# Shaping a nanobody against a bacterial sulfur carrier protein

Our target is a bacterial sulfur carrier protein: MKLRINGEIREFENNLTNVSELLSALKINSRFVAVELNGKVIYKEDFDKTLIKEGDKVEVVSFVGGG

Our starting nanobody is: QVQLQESGGGLVQAGGSLRLSCAASGRTDSLYIVGWFRQAPGKEREFVAAILLAIGDPYDADSVKGRFAISRDNAKNTVYLQMNSLKPEDTAVYYCAAIDKSLRGEMTVKFNYWGQGTQVTVSS

The predicted pose of the binder on its target:
Amino acid sequence: MKLRINGEIREFENNLTNVSELLSALKINSRFVAVELNGKVIYKEDFDKTLIKEGDKVEVVSFVGGG
Amino acid sequence: QVQLQESGGGLVQAGGSLRLSCAASGRTDSLYIVGWFRQAPGKEREFVAAILLAIGDPYDADSVKGRFAISRDNAKNTVYLQMNSLKPEDTAVYYCAAIDKSLRGEMTVKFNYWGQGTQVTVSS
């Protein structure tokens, strides 16, 4: 599966179903993350049920929290 | 550019409440995430809470979960931190901070606008 992540084409060995799976594939373990899918800001409670498809444009921002 | 101004700090007894305000001015339409950090004497600055301005999704640190609530009023360009059940360990300078929309293309971002801070002191 190929996706455009933060402006760059990324290829994933496995097909990813939803935003939560994408975040895991990107190794984002922090809950301090914002996601846009094809220009739409996604509620974090919807990550598990927001489907992704081949060629989708995703903006992912993990923001630095304090210690 | 954007300026952030905190208000609402002060002295309060343990178990009490305060509401902090962060008023944004300047190019406020460029703001993506606004949040709060705090720094106690002799400690590193730590994240407290943040809110995604577009949809109002909140984020909070485990140390304040259930006690603090972040909210926003986009029409007033203001973000609030409601602090309940305050403890002496909440004593710190509280800073408003923000992330600009232009940083969305970067995977990991730091807050790039900072206020001057407001002192919160919780007496036992």
């Amino acid at each position: 599966m190929k996706l455009r992540i933060n402006g760059e084409i990324r290829e994933f060995e496995n097909n990813l179903t939803n935003v939560s799976e994408l975040l895991s594939a990107l190794k984002i373990n922090s809950r301090f993350v914002a996601v846009e899918l094809n220009g739409k800001v996604i509620y974090k409670e919807d990550f598990d049920k927001t489907l992704i498809k081949e060629g989708d444009k995703v903006e992912v921002v993990s923001f630095v929290g304090g210690g | 550019q954007v300026q952030l101004q905190e208000s609402g700090g002060g002295l309060v007894q343990a178990g009490g409440s305060l509401r902090l305000s962060c008023a944004a001015s300047g190019r406020t339409d460029s703001l993506y995430i606004v949040g709060w950090f705090r720094q106690a004497p002799g400690k590193e600055r730590e994240f407290v809470a943040a809110i995604l301005l577009a949809i109002g999704d909140p984020y909070d640190a485990d140390s304040v979960k259930g006690r603090f609530a972040i909210s926003r009023d986009n029409a007033k360009n203001t973000v609030y931190l409601q602090m309940n059940s305050l403890k002496p360990e909440d004593t710190a300078v509280y800073y408003c901070a923000a992330i600009d929309k232009s940083l969305r293309g970067e995977m990991t971002v730091k807050f790039n606008y900072w206020g001057q801070g407001t002192q919160v002191t919780v007496s036992s």

Every structure and binding effect here is a model's prediction, presumably a reasonable guess, but not a measurement.

## The CDR3 and CDR1 contacts

Let's begin with M107Y, in the binder's CDR3. Met107 rests against the target's Val60 and shares a backbone hydrogen bond with its Ser62. Per the model, M107Y probably leaves recognition of the target intact. The tyrosine keeps that bond, reaches target Ile5, Asn6, Leu26 and Ile28, and hydrogen-bonds to Arg10. But binder Arg104 loses its salt bridge to target Glu36, so gains and losses may cancel. We keep methionine.

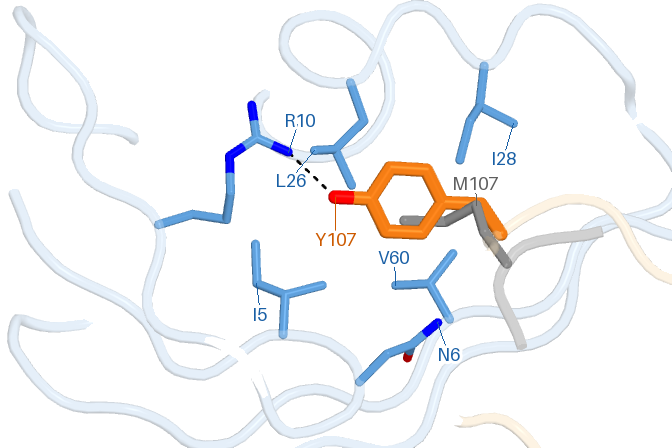
M107Y, with the old side chain gray, the new one orange, and target Ile5, Asn6, Arg10, Leu26, Ile28 and Val60 blue. In every panel, a dashed line is a polar contact in that particular model; the text follows the consensus of the predictions, so the two can differ.

Now take I33Y+M107V, which replaces that same methionine along with CDR1's Ile33, a contact for target Phe63. The pair is predicted to leave the nanobody a far weaker binder, and we drop it. No reliable pose emerges. Tyrosine may crowd Phe63, or valine may suit CDR3 poorly; we can't separate the two.

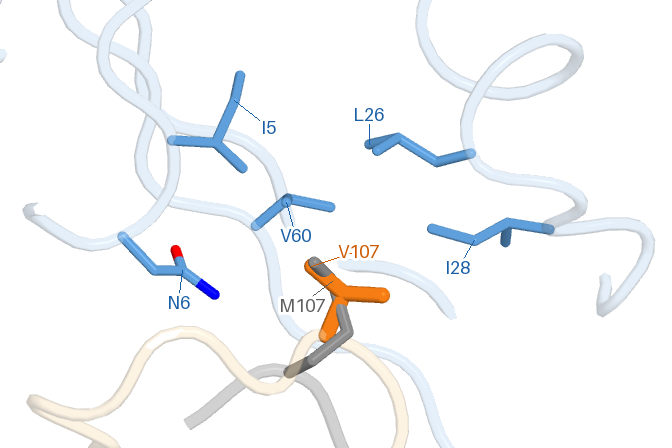
M107V beside target Ile5, Asn6, Leu26, Ile28 and Val60.

## CDR2 and the target loop around Tyr43

What about D57V? The binder's Asp57 lies against target Tyr43 and hydrogen-bonds to the backbone of Lys44. Under D57V, the computed affinity moves sharply downward, and the model can't place the binder with confidence. Valine's side chain cannot accept a hydrogen bond, which is plausibly the trouble. Aspartate stays.

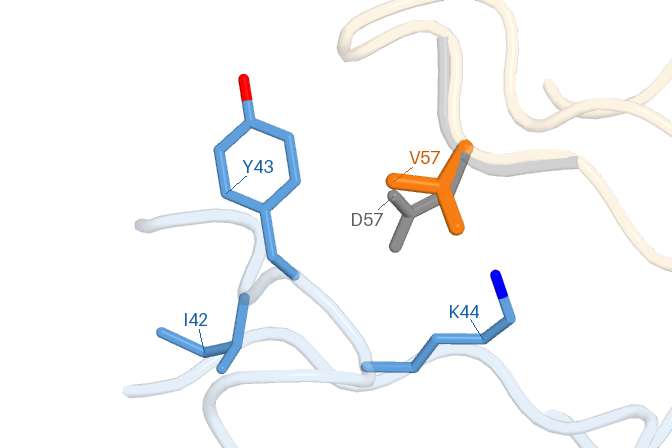
D57V laid onto the earlier pose, with target Ile42, Tyr43 and Lys44.

Our next mutant is I55M+G105S. Binder Ile55 nestles against target Val41 and Tyr43, while Gly105, in CDR3, just grazes target Asn6 and Glu59. After these swaps, the binder is expected to show a large loss in affinity relative to the running best. There is no trustworthy pose to inspect. Flexible methionine might fit less snugly than isoleucine, but this mutant alone can't assign blame, and we set it aside.

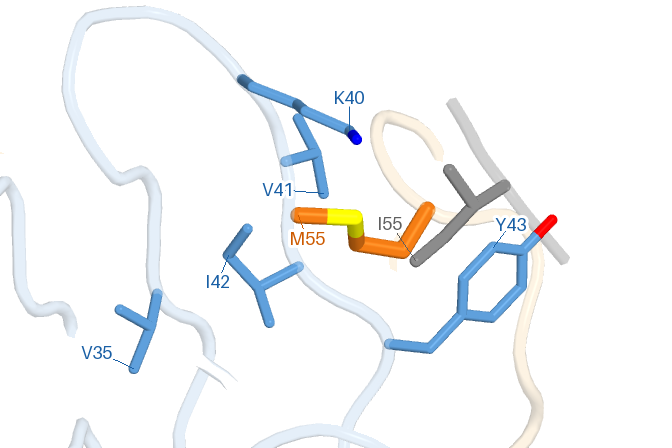
I55M among target Val35, Lys40, Val41, Ile42 and Tyr43.

Consider D57G+Y59L. Binder Asp57 holds the target's Tyr43 and Lys44, while Tyr59 touches target Phe32, Lys44 and Phe63 and hydrogen-bonds to the Val33 backbone. The modelled interaction loses a great deal of strength against the running best. The binder shifts: its Gly57 merely brushes target Glu36, its Leu59 finds no lasting partner, and its Tyr32 trades a hydrogen bond with target Glu36 for one with Glu59. Removing two anchors together probably lets it slide, so we keep neither swap.

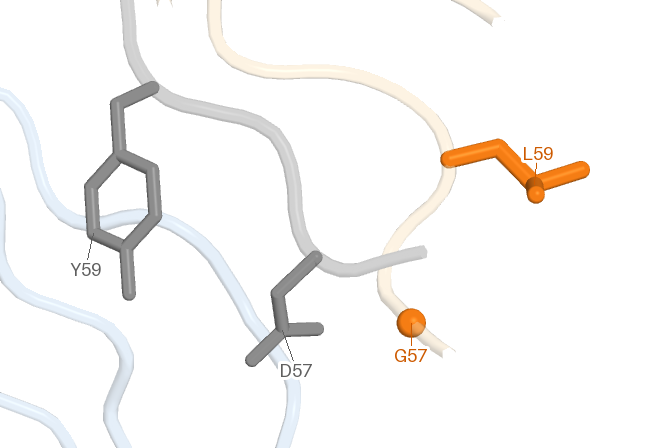
D57G+Y59L, with the old binder laid onto the new pose and no target residue near enough to draw.

Now Y59W changes only that tyrosine, seated among target Phe32, Lys44 and Phe63. Per the model, Y59W probably enhances recognition of the target. Tryptophan keeps those three neighbours, adds Ala34, and hydrogen-bonds to the target backbone at Arg31 instead of Val33. Nearby, binder Asp57 gains a salt bridge to target Lys44, and the backbone of binder Ile55 bonds to target Tyr43. The larger ring seems to fill this mostly hydrophobic patch better. This becomes the running best.

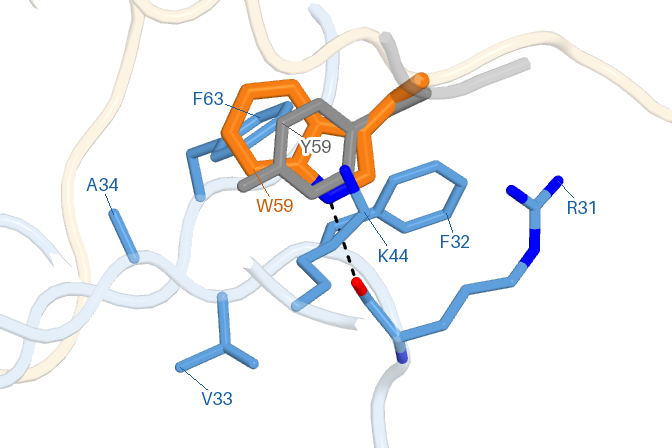
Y59W with target Arg31, Phe32, Val33, Ala34, Lys44 and Phe63.

Next is A54Q, where the binder's alanine only skims target Val41. A54Q leaves the nanobody a predicted equal of the running best. Glutamine does settle against Val41, but the contact may be too peripheral to matter. We stay with alanine.

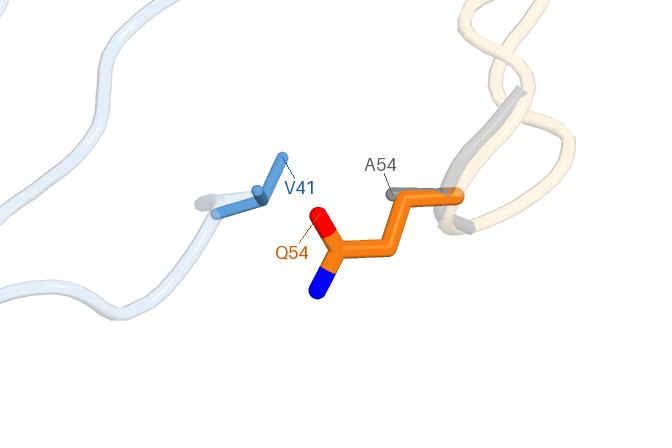
A54Q next to target Val41.

With D57K, we replace the aspartate that now engages target Tyr43 and both the backbone and charge of Lys44. Under this swap, predicted affinity falls steeply, with no dependable pose. Lysine can't accept the hydrogen bond and would put a positive charge beside the target's own, and either could explain the result. We discard it.

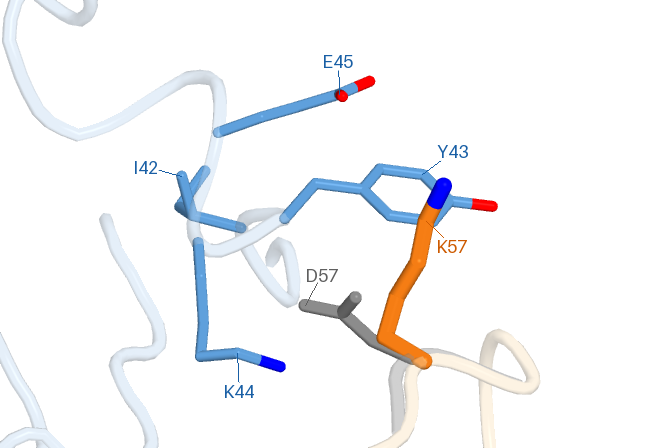
D57K laid onto the earlier pose, with target Ile42, Tyr43, Lys44 and Glu45.

Then comes W59R, at the ring touching target Phe32, Ala34, Lys44 and Phe63. After W59R, the binder shows a computed loss in affinity relative to the running best. Arginine makes much the same contacts as the original tyrosine, including the bond to target Val33. However, binder Asp57 loses its salt bridge to target Lys44, and binder Leu52 lets go of target Val41. A charged, flexible chain probably suits this patch less than a ring does, so tryptophan stays.

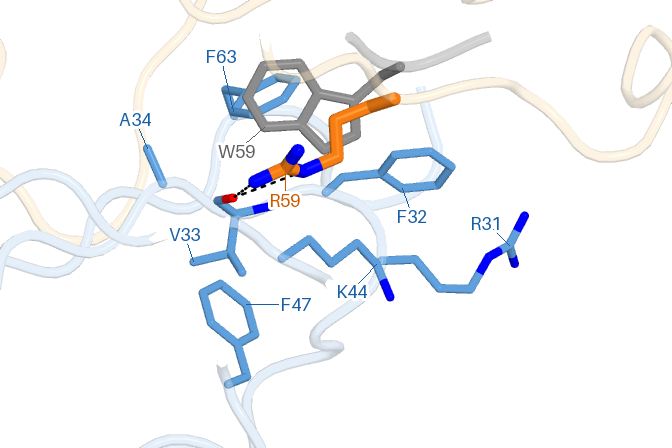
W59R with target Arg31, Phe32, Val33, Ala34, Lys44, Phe47 and Phe63.

How about I55R, at the isoleucine covering target Val41 and Tyr43? This mutant's interaction is predicted to lose much of the strength of the running best, and the model settles on no clear pose. That surface likely prefers a compact hydrophobic partner to a long charged one. We keep isoleucine.

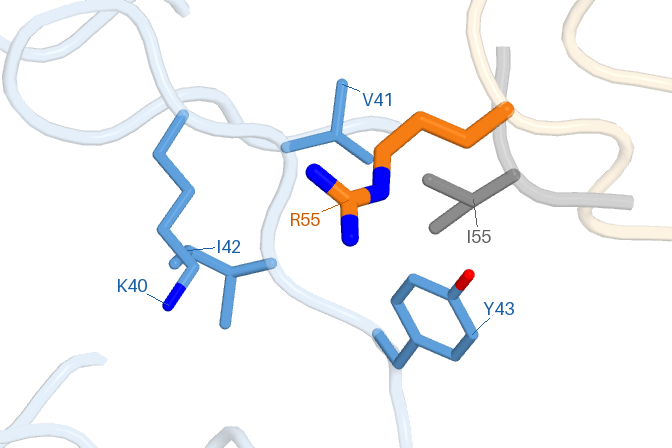
I55R beside target Lys40, Val41, Ile42 and Tyr43.

## Along the CDR2 and CDR3 backbones

Let's look at P58D+G105S. The backbone of binder Pro58 hydrogen-bonds to target Lys44, and binder Gly105 lightly meets target Asn6 and Glu59. Per the model, the pair probably improves recognition, and we carry both forward. Asp58 keeps the backbone bond, while Ser105 has no stable contact. Binder Met107 picks up target Leu26, but the binder's Ile55 backbone bond and Asp57 salt bridge disappear.

These contacts don't explain the gain. Extra negative charge near target Lys44 might help, though neither swap can claim the credit. Since serine is tolerated here, I55M becomes the likelier culprit in the earlier pair.

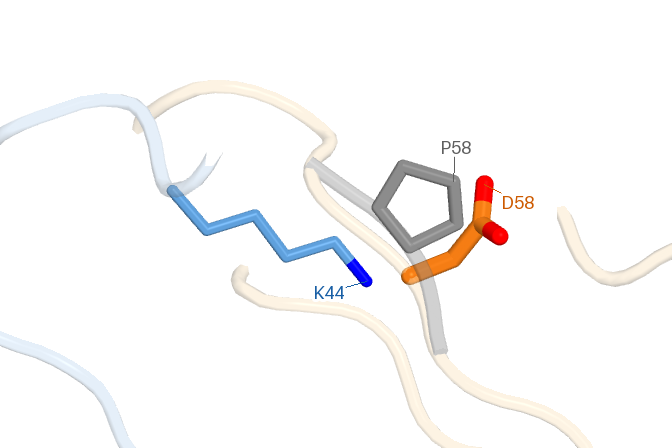
P58D next to target Lys44.

On this background we revisit A54Q, with the alanine still hardly reaching target Val41. The swap leaves the nanobody an equally good binder, as modelled. Glutamine again makes fuller contact with that valine to no evident benefit, and we leave it out.

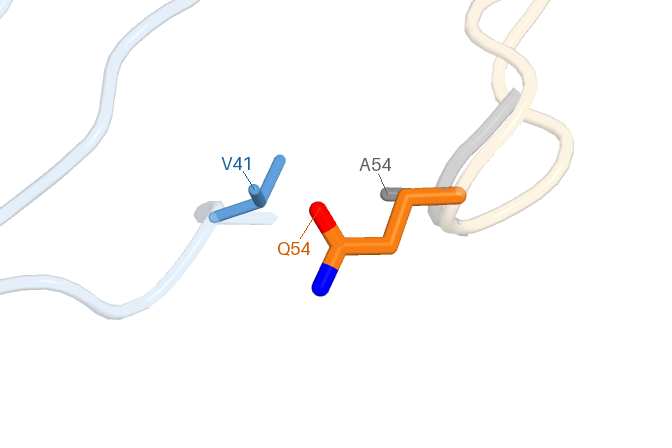
A54Q with target Val41.

Now take A50P+D58S. Binder Ala50 sits against target Phe63, and binder Asp58 bonds through its backbone to target Lys44. Under these swaps, the expected affinity drops a long way, and no convincing pose remains. Proline may distort the strand leading into CDR2, and serine removes a possibly useful charge. We can't tell which matters, and we take neither.

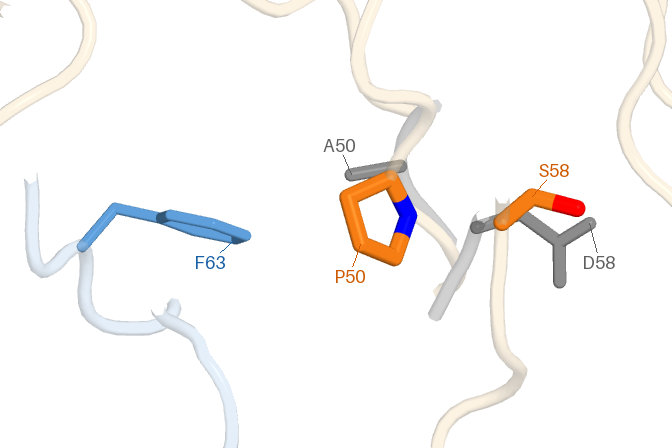
A50P+D58S laid onto the earlier pose, with target Phe63.

Over in CDR3, T108P replaces a threonine that scarcely meets target Ser62. After T108P, the binder shows a predicted gain in affinity over the running best, so we adopt it. The proline has no persistent target contact, but binder Ser105 now touches target Asn6 and hydrogen-bonds to Glu59, and binder Tyr32 leans on target Glu36. The binder's Tyr32 and Leu52 leave target Ala34, and its Met107 leaves target Leu26. Proline restricts the backbone, so it may act indirectly, holding CDR3 in a useful shape.

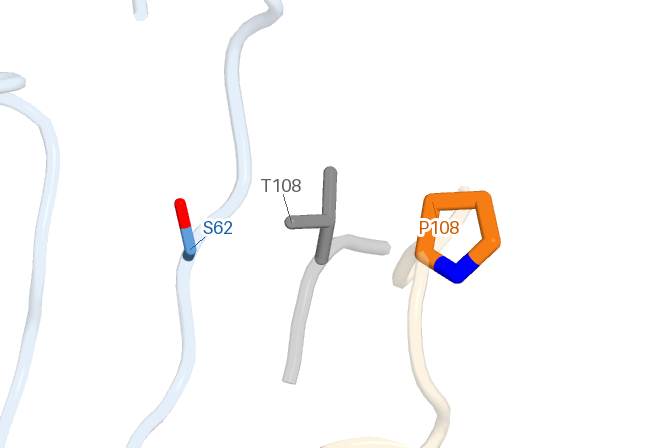
T108P beside target Ser62.

Next door is M107I, at a methionine that by now only brushes target Asn6. The computed interaction loses strength against the running best. Isoleucine makes no steady contact, and although binder Val109 gains a backbone bond to target Ser62, binder Ser105 loses both its partners and Tyr32 stops leaning on target Glu36. Branching close to the backbone may reshape the loop, which would also fit the earlier valine mutant. Methionine stays.

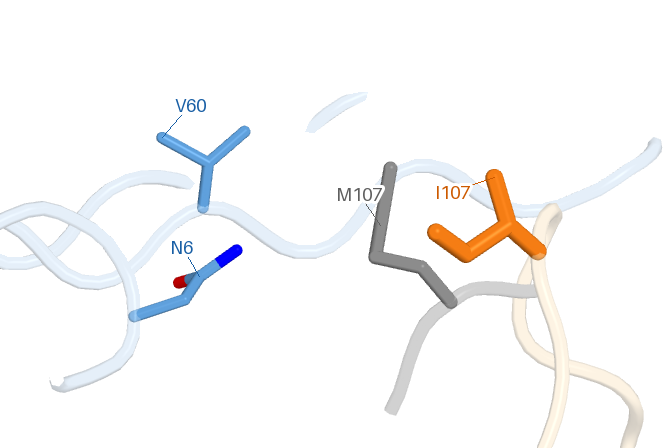
M107I with target Asn6 and Val60.

Back in CDR2, D58E lengthens the residue whose backbone bonds to target Lys44. Per the model, recognition is probably unchanged. Glutamate preserves both that bond and the charge, so length seems unimportant here. We keep aspartate.

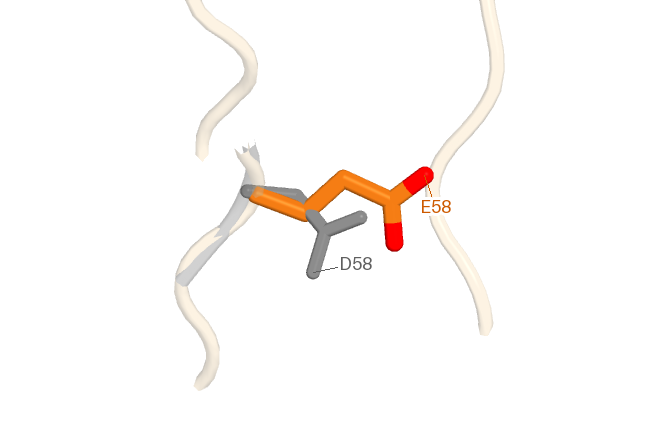
D58E, with no target residue near enough to draw.

And we try A54Q with Pro108 in place, the alanine still at the fringe of target Val41. It leaves the nanobody about as good a binder in the prediction. Glutamine rests on the valine, apparently adding little, and the running best stands.

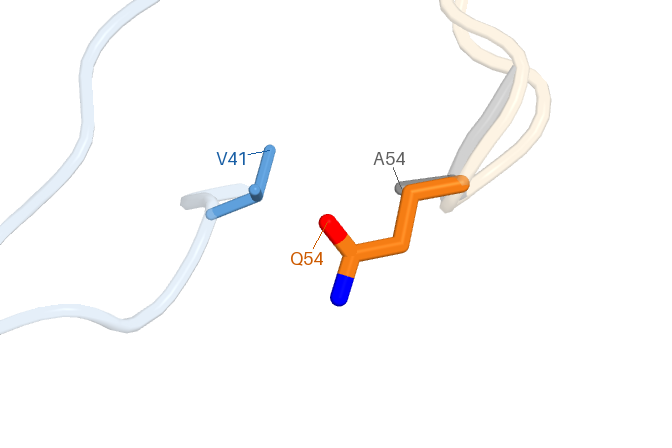
A54Q alongside target Val41.

## The whole interface

Our best design overall carries Y59W+P58D+G105S+T108P. It is predicted to bind far better than the start, with a confidently modelled interface.

Here is its sequence: QVQLQESGGGLVQAGGSLRLSCAASGRTDSLYIVGWFRQAPGKEREFVAAILLAIGDDWDADSVKGRFAISRDNAKNTVYLQMNSLKPEDTAVYYCAAIDKSLRSEMPVKFNYWGQGTQVTVSS

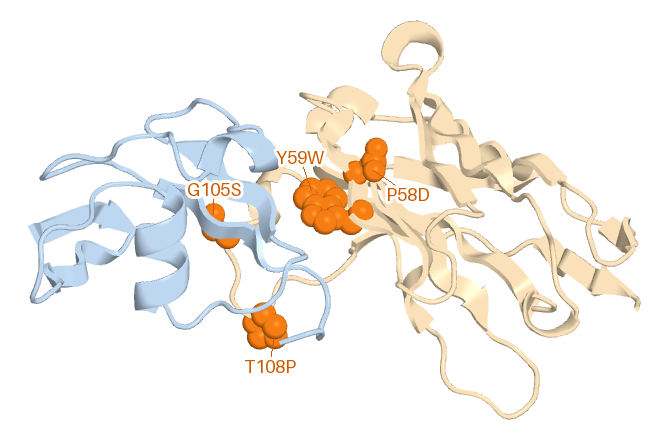
The final complex, with the target pale blue, the binder pale orange, and side chains that differ from the start as orange spheres.

So what does this target want? The predictions favor a hydrophobic cradle for its Phe63, built from binder Ile33, Phe47, Ala50, Trp59, Ile99, Val109 and Phe111. Of these, only position 59 is varied alone, and there a large aromatic does best. Against the target loop from Val41 to Lys44, they favor a compact hydrophobe at binder position 55 and a hydrogen-bond-accepting aspartate at 57, with either acidic residue at 58.

In CDR3, they favor proline at 108, accompanied by Ser105 reaching target Glu59, and methionine over isoleucine at 107. Binder Tyr32 and Arg104 hold target Glu36, and binder Asp62 pairs with target Arg31, though no swap tests these directly.

The predictions argue against positive charge at binder positions 55, 57 and 59, and against giving up Asp57. Tyrosine at 33 and proline at 50 are suspect, but appear only in paired swaps. And extra contacts alone, as with glutamine at 54 or tyrosine at 107, bring no predicted gain.